# Designing a minibinder against a bacterial thioesterase

The target was a bacterial thioesterase, or possibly one domain of it, from a class of enzymes that hydrolyze thioester bonds.

Target sequence: MARIKIELPQEFDFSTEIPLRISDINYGGHLGHDSVVSLTHEARVRFLREYGYSELNIEGSALIVSDLVVVYRSEAFYGETVKIDIAVCDFNKYGCDLVYRITDKETQREIARVKTGIVFFDYATKKVVNVPEKFKSLFASKDEYKITIV

The site centered on the target's strand from S66 to Y72 and the following loop, R73 to E75. It also took in the N-terminal residues M1 to I4 and a helical surface around H33 and D34.

The starting binder had 64 residues: RITIEETKDYLKLTVEEPDITPEEFFKLINDFEELAKEKGFNVSEFYLILTANALILVVYRDKN

Structure prediction before any mutation:
């Protein structure tokens, strides 16, 4: 079985820093797997707010996460601050990928890589819709991004 | 439906058509990690894939 991997783009569209809280730490003394997913969600919301958007409203459409891939690379601990970089990648008719790199702010140690598949949706009509043109126009192509899932 | 596949190289857990609560989801992840530790897999590098059709958890015996 080929290894699952997320090959990152060279450039990211957004970065944020989140200090780890004790509630992020599991009984093993490190950042819980569930907390990585939660931090990803927080970073995504911050990213959207930077552009005046929310998950319920991007140029009039909602964002739905269609899939999730996490590659956990190293542990993180209470007292550390994570940096989360986000890139918008791989547009198709109905969506794109959001790609996240989670690193320790101080040491730059890579903690995890995340990908969420994104689909645009209209809750009023209950239909998948095309990617809003204005949203797509905000982000450069990221040809070096690749995801391998077997 | 839950299946577990163990080879000398990896341990893989698959849940087909997952209909579980967030609490059950994270408990499953933690239980899989503990099982992987007991079997000698490298849990510091851990893979999670979630789609509409499946939840897949994978660990490998060696670091990548």
């Amino acid at each position: 079985m080929a290894r699952i991997k997320i090959e990152l783009p060279q450039e990211f569209d957004f970065s944020t820093e989140i200090p780890l809280r004790i509630s992020d730490i599991n009984y093993g003394g490190h950042l819980g797997h569930d907390s990585v997913v939660s931090l990803t969600h927080e970073a995504r919301v911050r990213f959207l707010r930077e552009y005046g958007y929310s998950e319920l409203n991007i140029e009039g459409s909602a964002l739905i996460v269609s899939d999730l891939v996490v590659v956990y690379r190293s542990e993180a601990f209470y007292g550390e601050t994570v940096k989360i970089d986000i890139a918008v990648c791989d547009f198709n008719k109905y969506g794109c990928d959001l790609v996240y790199r989670i690193t320790d702010k101080e040491t730059q140690r890579e903690i995890a890589r995340v990908k969420t598949g994104i689909v645009f949706f209209d809750y009023a009509t209950k239909k998948v819709v095309n990617v809003p043109e204005k949203f797509k126009s905000l982000f450069a192509s990221k040809d070096e991004y690749k995801i391998t899932i077997v | 439906r839950i299946t577990i596949e163990e080879t000398k190289d990896y341990l893989k857990l698959t849940v087909e058509e997952p209909d579980i609560t967030p609490e059950e989801f994270f408990k499953l992840i933690n239980d899989f990690e503990e099982l992987a530790k007991e079997k000698g897999f490298n849990v510091s590098e851990f893979y999670l894939i979630l789609t509409a059709n499946a939840l897949i958890l994978v660990v490998y015996r060696d670091k990548n």

Its third strand paired with the target's strand through backbone hydrogen bonds, its first helix lay against the target's helix, and its fourth strand and tail met the target's N-terminus.

All structures and outcomes here came from prediction, and none was measured in a laboratory. Each trial altered the template, meaning the best binder up to that point.

## The paired strand and the loop before it

Trial 1 made the change L50→E, which scored below the template. The backbone hydrogen bond to target L68 survived, and the glutamate lay against that leucine, while binder V58 lost contact with target I4. A carboxylate is costly to shield from water, so this hydrophobic neighbor probably suited it poorly.

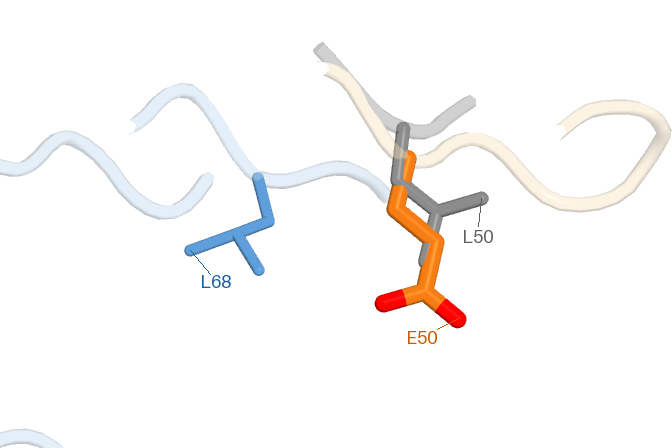
L50→E beside target L68, with the old side chain in gray, the new one in orange and target residues in blue. The close-ups each come from a single predicted structure, whose polar contacts are dashed; the discussion ignores those that don't recur across predictions.

With F46→V in trial 2, computed binding went up, and this became the template. Valine kept the backbone hydrogen bond and packing with target Y72 but no longer reached target H33. The binder's helix also adjusted, with F25 replacing F26 against target D34. Position 46 apparently needed no aromatic ring, and a less bulky hydrophobic group may have been easier to accommodate.

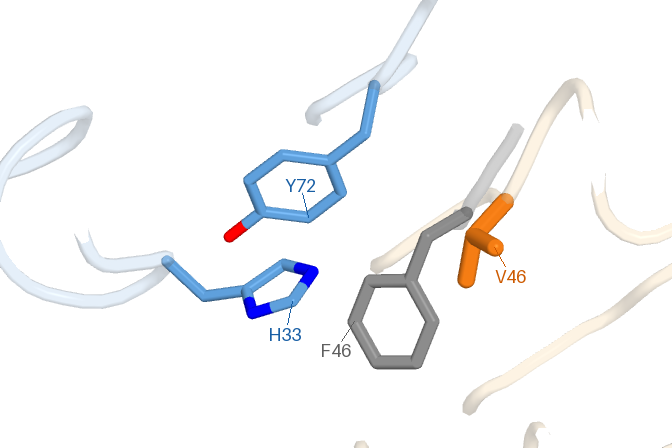
F46→V with target H33 and Y72.

Trial 3, Y47→H, scored far below the template. Tyrosine had rested against target I4 and V71, whereas the histidine variant could not be placed on the target with confidence. The smaller, more polar ring was probably a poor cover for those aliphatic side chains.

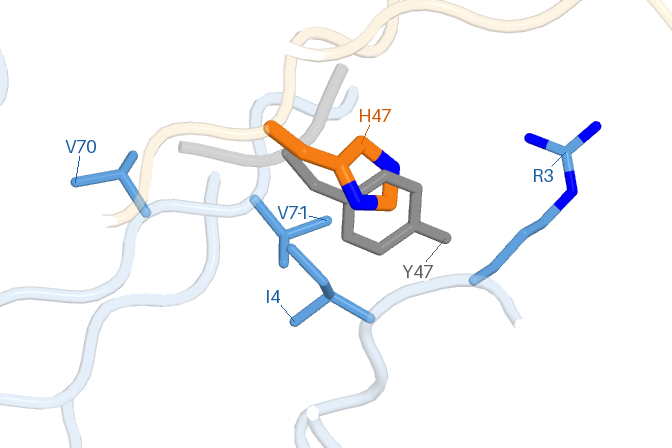
Y47→H with target R3, I4, V70 and V71.

In trial 4, S44→A left computed binding about level and was not kept. Both side chains only grazed target Y72 and R73. Binder E45 lost its salt bridge to target R3, at no evident cost here.

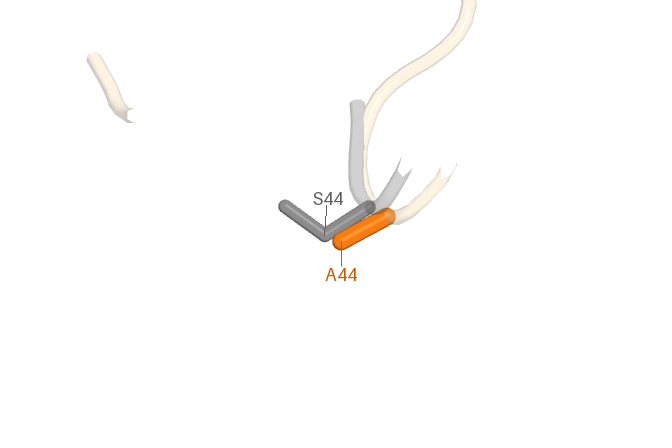
S44→A, with no target residue near enough to draw.

Trial 5 combined E45→D/Y47→S, and computed binding fell sharply. Binder E45 had formed salt bridges with target R3 and R73, but the shorter aspartate merely brushed target Y72 and R73. Serine at 47 still touched target I4 but lost V71. Either change could have been responsible, although trial 3 had already shown that position 47 was sensitive.

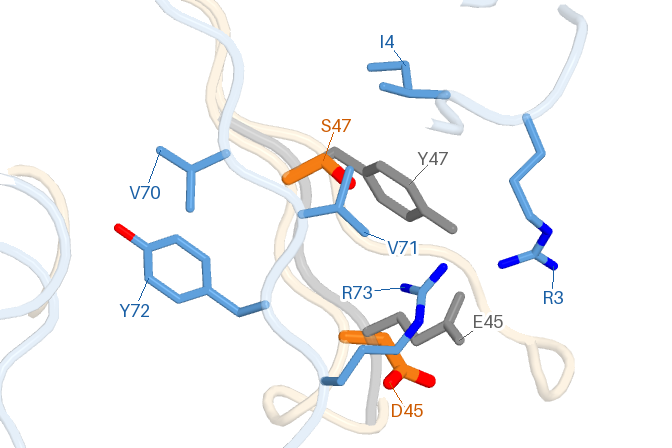
E45→D/Y47→S with target R3, I4, V70, V71, Y72 and R73.

L50→A, in trial 6, scored about level with the template, so leucine stayed. Alanine preserved both the backbone hydrogen bond and the packing with target L68, while binder F26 returned to target D34. This suggested that glutamate's earlier problem was its charge, since leucine's bulk was dispensable.

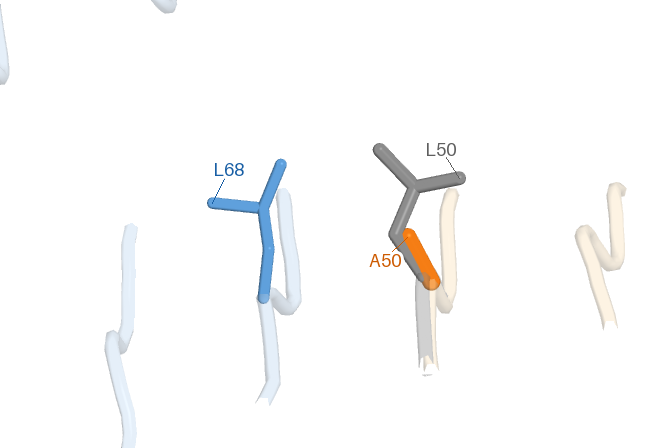
L50→A beside target L68.

Trial 7 introduced T51→N, which scored above the template and was carried forward. Threonine and asparagine alike made only glancing contact with target S66 and D67, so the contacts did not explain the gain.

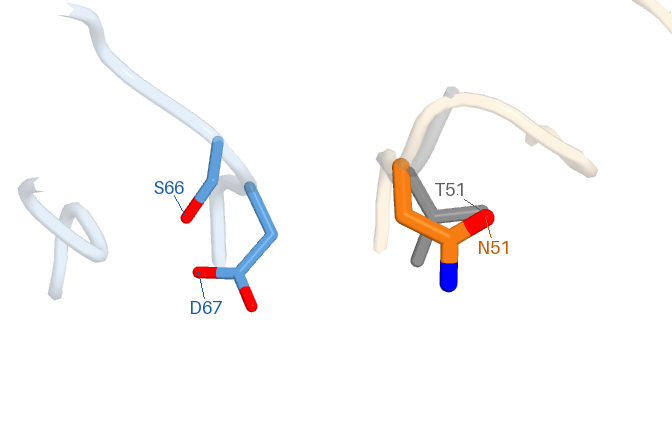
T51→N with target S66 and D67.

## Beside the target's N-terminus and L68

Computed binding dropped steeply with Y60→E in trial 8. This tyrosine, on the binder's fourth strand, had lain against target R3 and hydrogen-bonded to the backbone of target I4. With glutamate, no reliable bound arrangement emerged. An acid near an arginine can look attractive, but it probably could not replace the ring's flat surface and hydroxyl group.

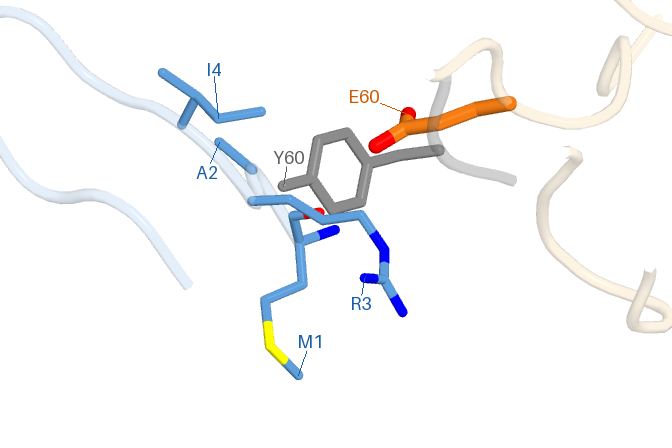
Y60→E with target M1, A2, R3 and I4.

Trial 9 applied L50→E to the updated template and scored far below it. Contacts with target L68 persisted, but binder F25 came away from target H33 and D34, and binder F26 from target N26. The result again suggested that an acid was unwelcome here, even with the backbone pairing intact.

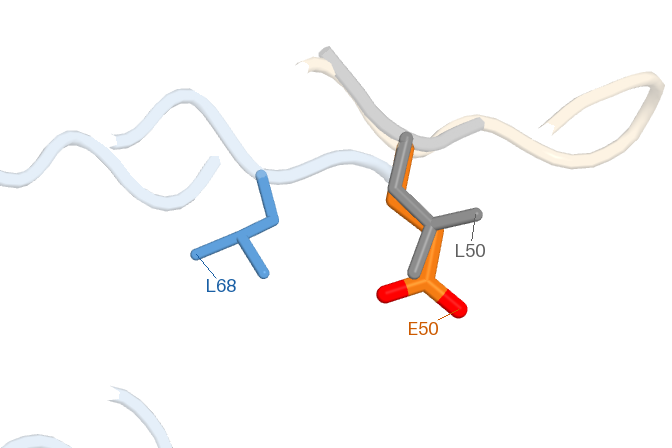
L50→E next to target L68.

## The binder's helix and the loop at position 44

In trial 10, E34→R on the binder's helix left computed binding essentially unchanged and was set aside. Neither residue touched the target consistently, which may explain why reversing the charge mattered so little.

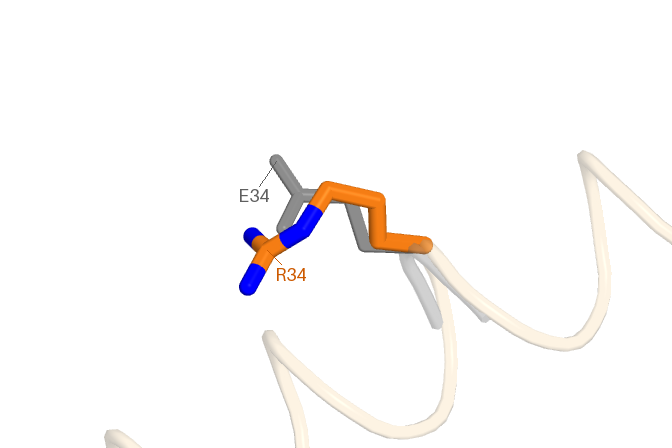
E34→R, with no target residue near enough to draw.

S44→A returned in trial 11 and scored below the template. Position 44 still only skimmed target Y72 and R73, while binder F25 lost contact with target H33. The local contacts offered no explanation, but a change that was neutral before T51→N had proved costly after it.

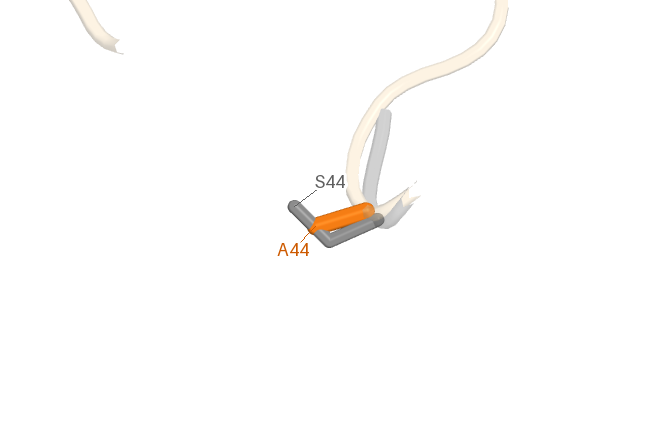
S44→A, shown without target residues because none lay close enough.

Trial 12, E34→R/K37→R, scored on a par with the template and was not adopted. Neither helix position held a steady contact with the target before or after, so the arginines seemed to have found no partner.

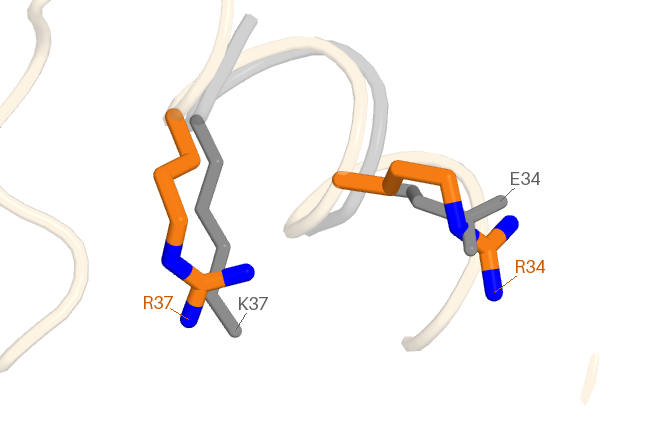
E34→R/K37→R, with no target residue near enough to draw.

With S44→P/V46→M in trial 13, computed binding rose, and both changes entered the template. Proline packed against target E75, which serine had not done. Methionine retained the contacts with target Y72 and reached target H33, as the original phenylalanine had, but with a slimmer, flexible chain. Binder E33 also gained packing on target H33, and binder Y47 on target R3. Proline may have stiffened the loop while methionine filled space, but this trial could not separate their contributions.

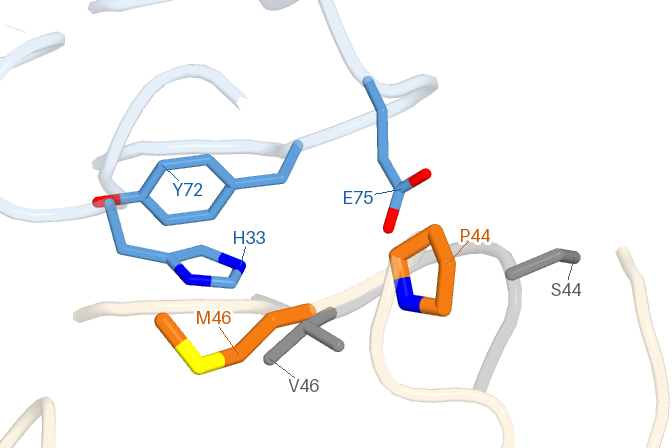
S44→P/V46→M with target H33, Y72 and E75.

Trial 14 paired P44→W/I49→L and scored far below the template. Tryptophan spread across target H30, H33, S74 and E75, while leucine gave up isoleucine's packing on target I4. At the target's N-terminus, binder Y10 lost M1, and binder D62 and N64 lost R3. The broader contact at 44 evidently did not make up for these losses, though neither change could be blamed alone.

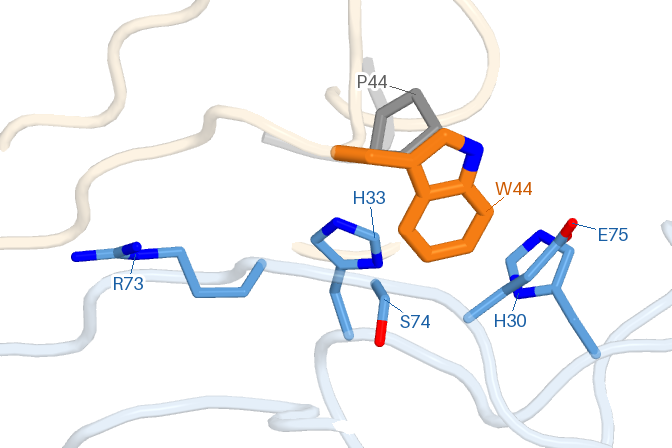
P44→W with target H30, H33, R73, S74 and E75.

P44→A alone, in trial 15, sent computed binding far down. Alanine still touched target E75, but binder D62 lost its backbone hydrogen bond to target R3. Proline therefore mattered in this template, probably because its ring restrained the loop leading into the paired strand.

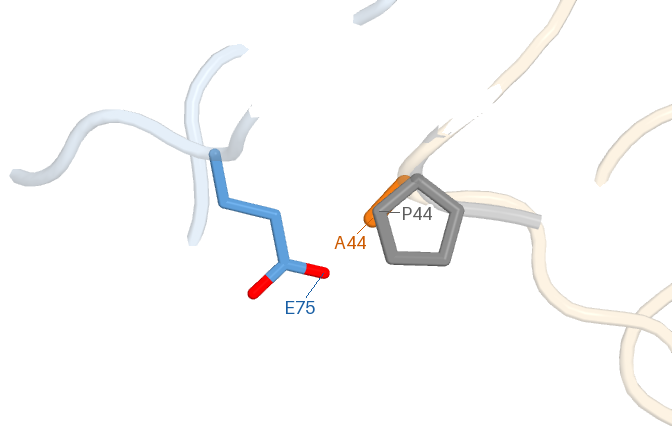
P44→A beside target E75.

Trial 16 made the changes E34→R/N53→K, which scored above the template and were kept. Neither the helix position, 34, nor the loop position, 53, contacted the target steadily before or after, so the contacts left the gain unexplained. E34→R had been neutral on an earlier template, but N53→K was never tested alone.

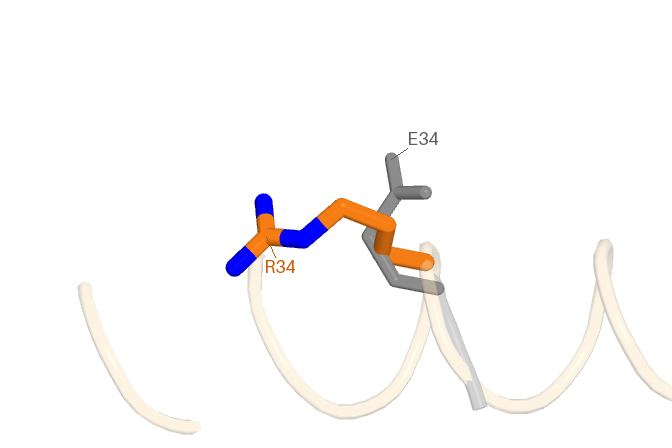
E34→R, with no target residue close enough to show.

## The whole interface

The design from trial 16 was the best overall. It scored far above the start, with a confidently predicted interface, and carried E34→R/S44→P/F46→M/T51→N/N53→K.

Final sequence: RITIEETKDYLKLTVEEPDITPEEFFKLINDFERLAKEKGFNVPEMYLILNAKALILVVYRDKN

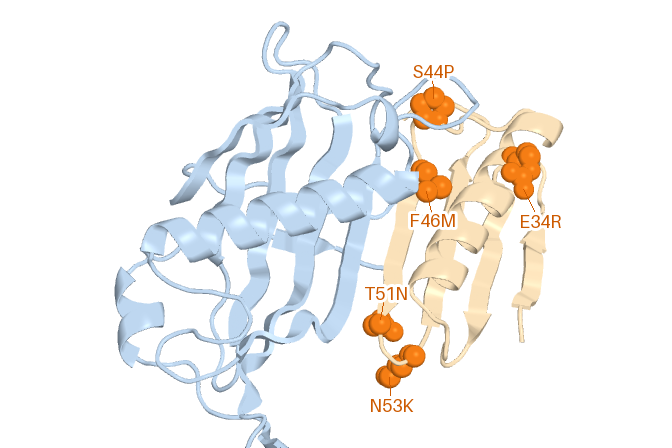
The final complex, with the target in pale blue, the binder in pale orange and side chains that differ from the start as orange spheres.

## What the target wants from a binder

The predictions favored a strand whose positions 46, 48 and 50 paired with the backbone of target Y72, V70 and L68. Its preferred side chains were largely hydrophobic: valine over phenylalanine at 46, or methionine alongside P44; tyrosine at 47, covering target I4 and V71; and leucine or alanine at 50. Binder L48, never varied, packed on target L68 and V70, and I49 on target I4.

Around that strand, the models favored proline at 44, asparagine at 51 and tyrosine at 60, and retained binder E45 between target R3 and R73. On the binder's helix, F25, F26 and I29 covered target H33, D34 and V37, while N30, E33 and K37 supplied hydrogen bonds. Of these helix residues, only K37 was ever varied. Binder R34 and K53 were favored as a pair, without a clear structural reason.

The predictions argued against glutamate at 50 or 60, smaller polar residues at 47, and replacing P44 once it was in place. They also cautioned against adding bulk at 44 at the expense of the hold on the target's N-terminus.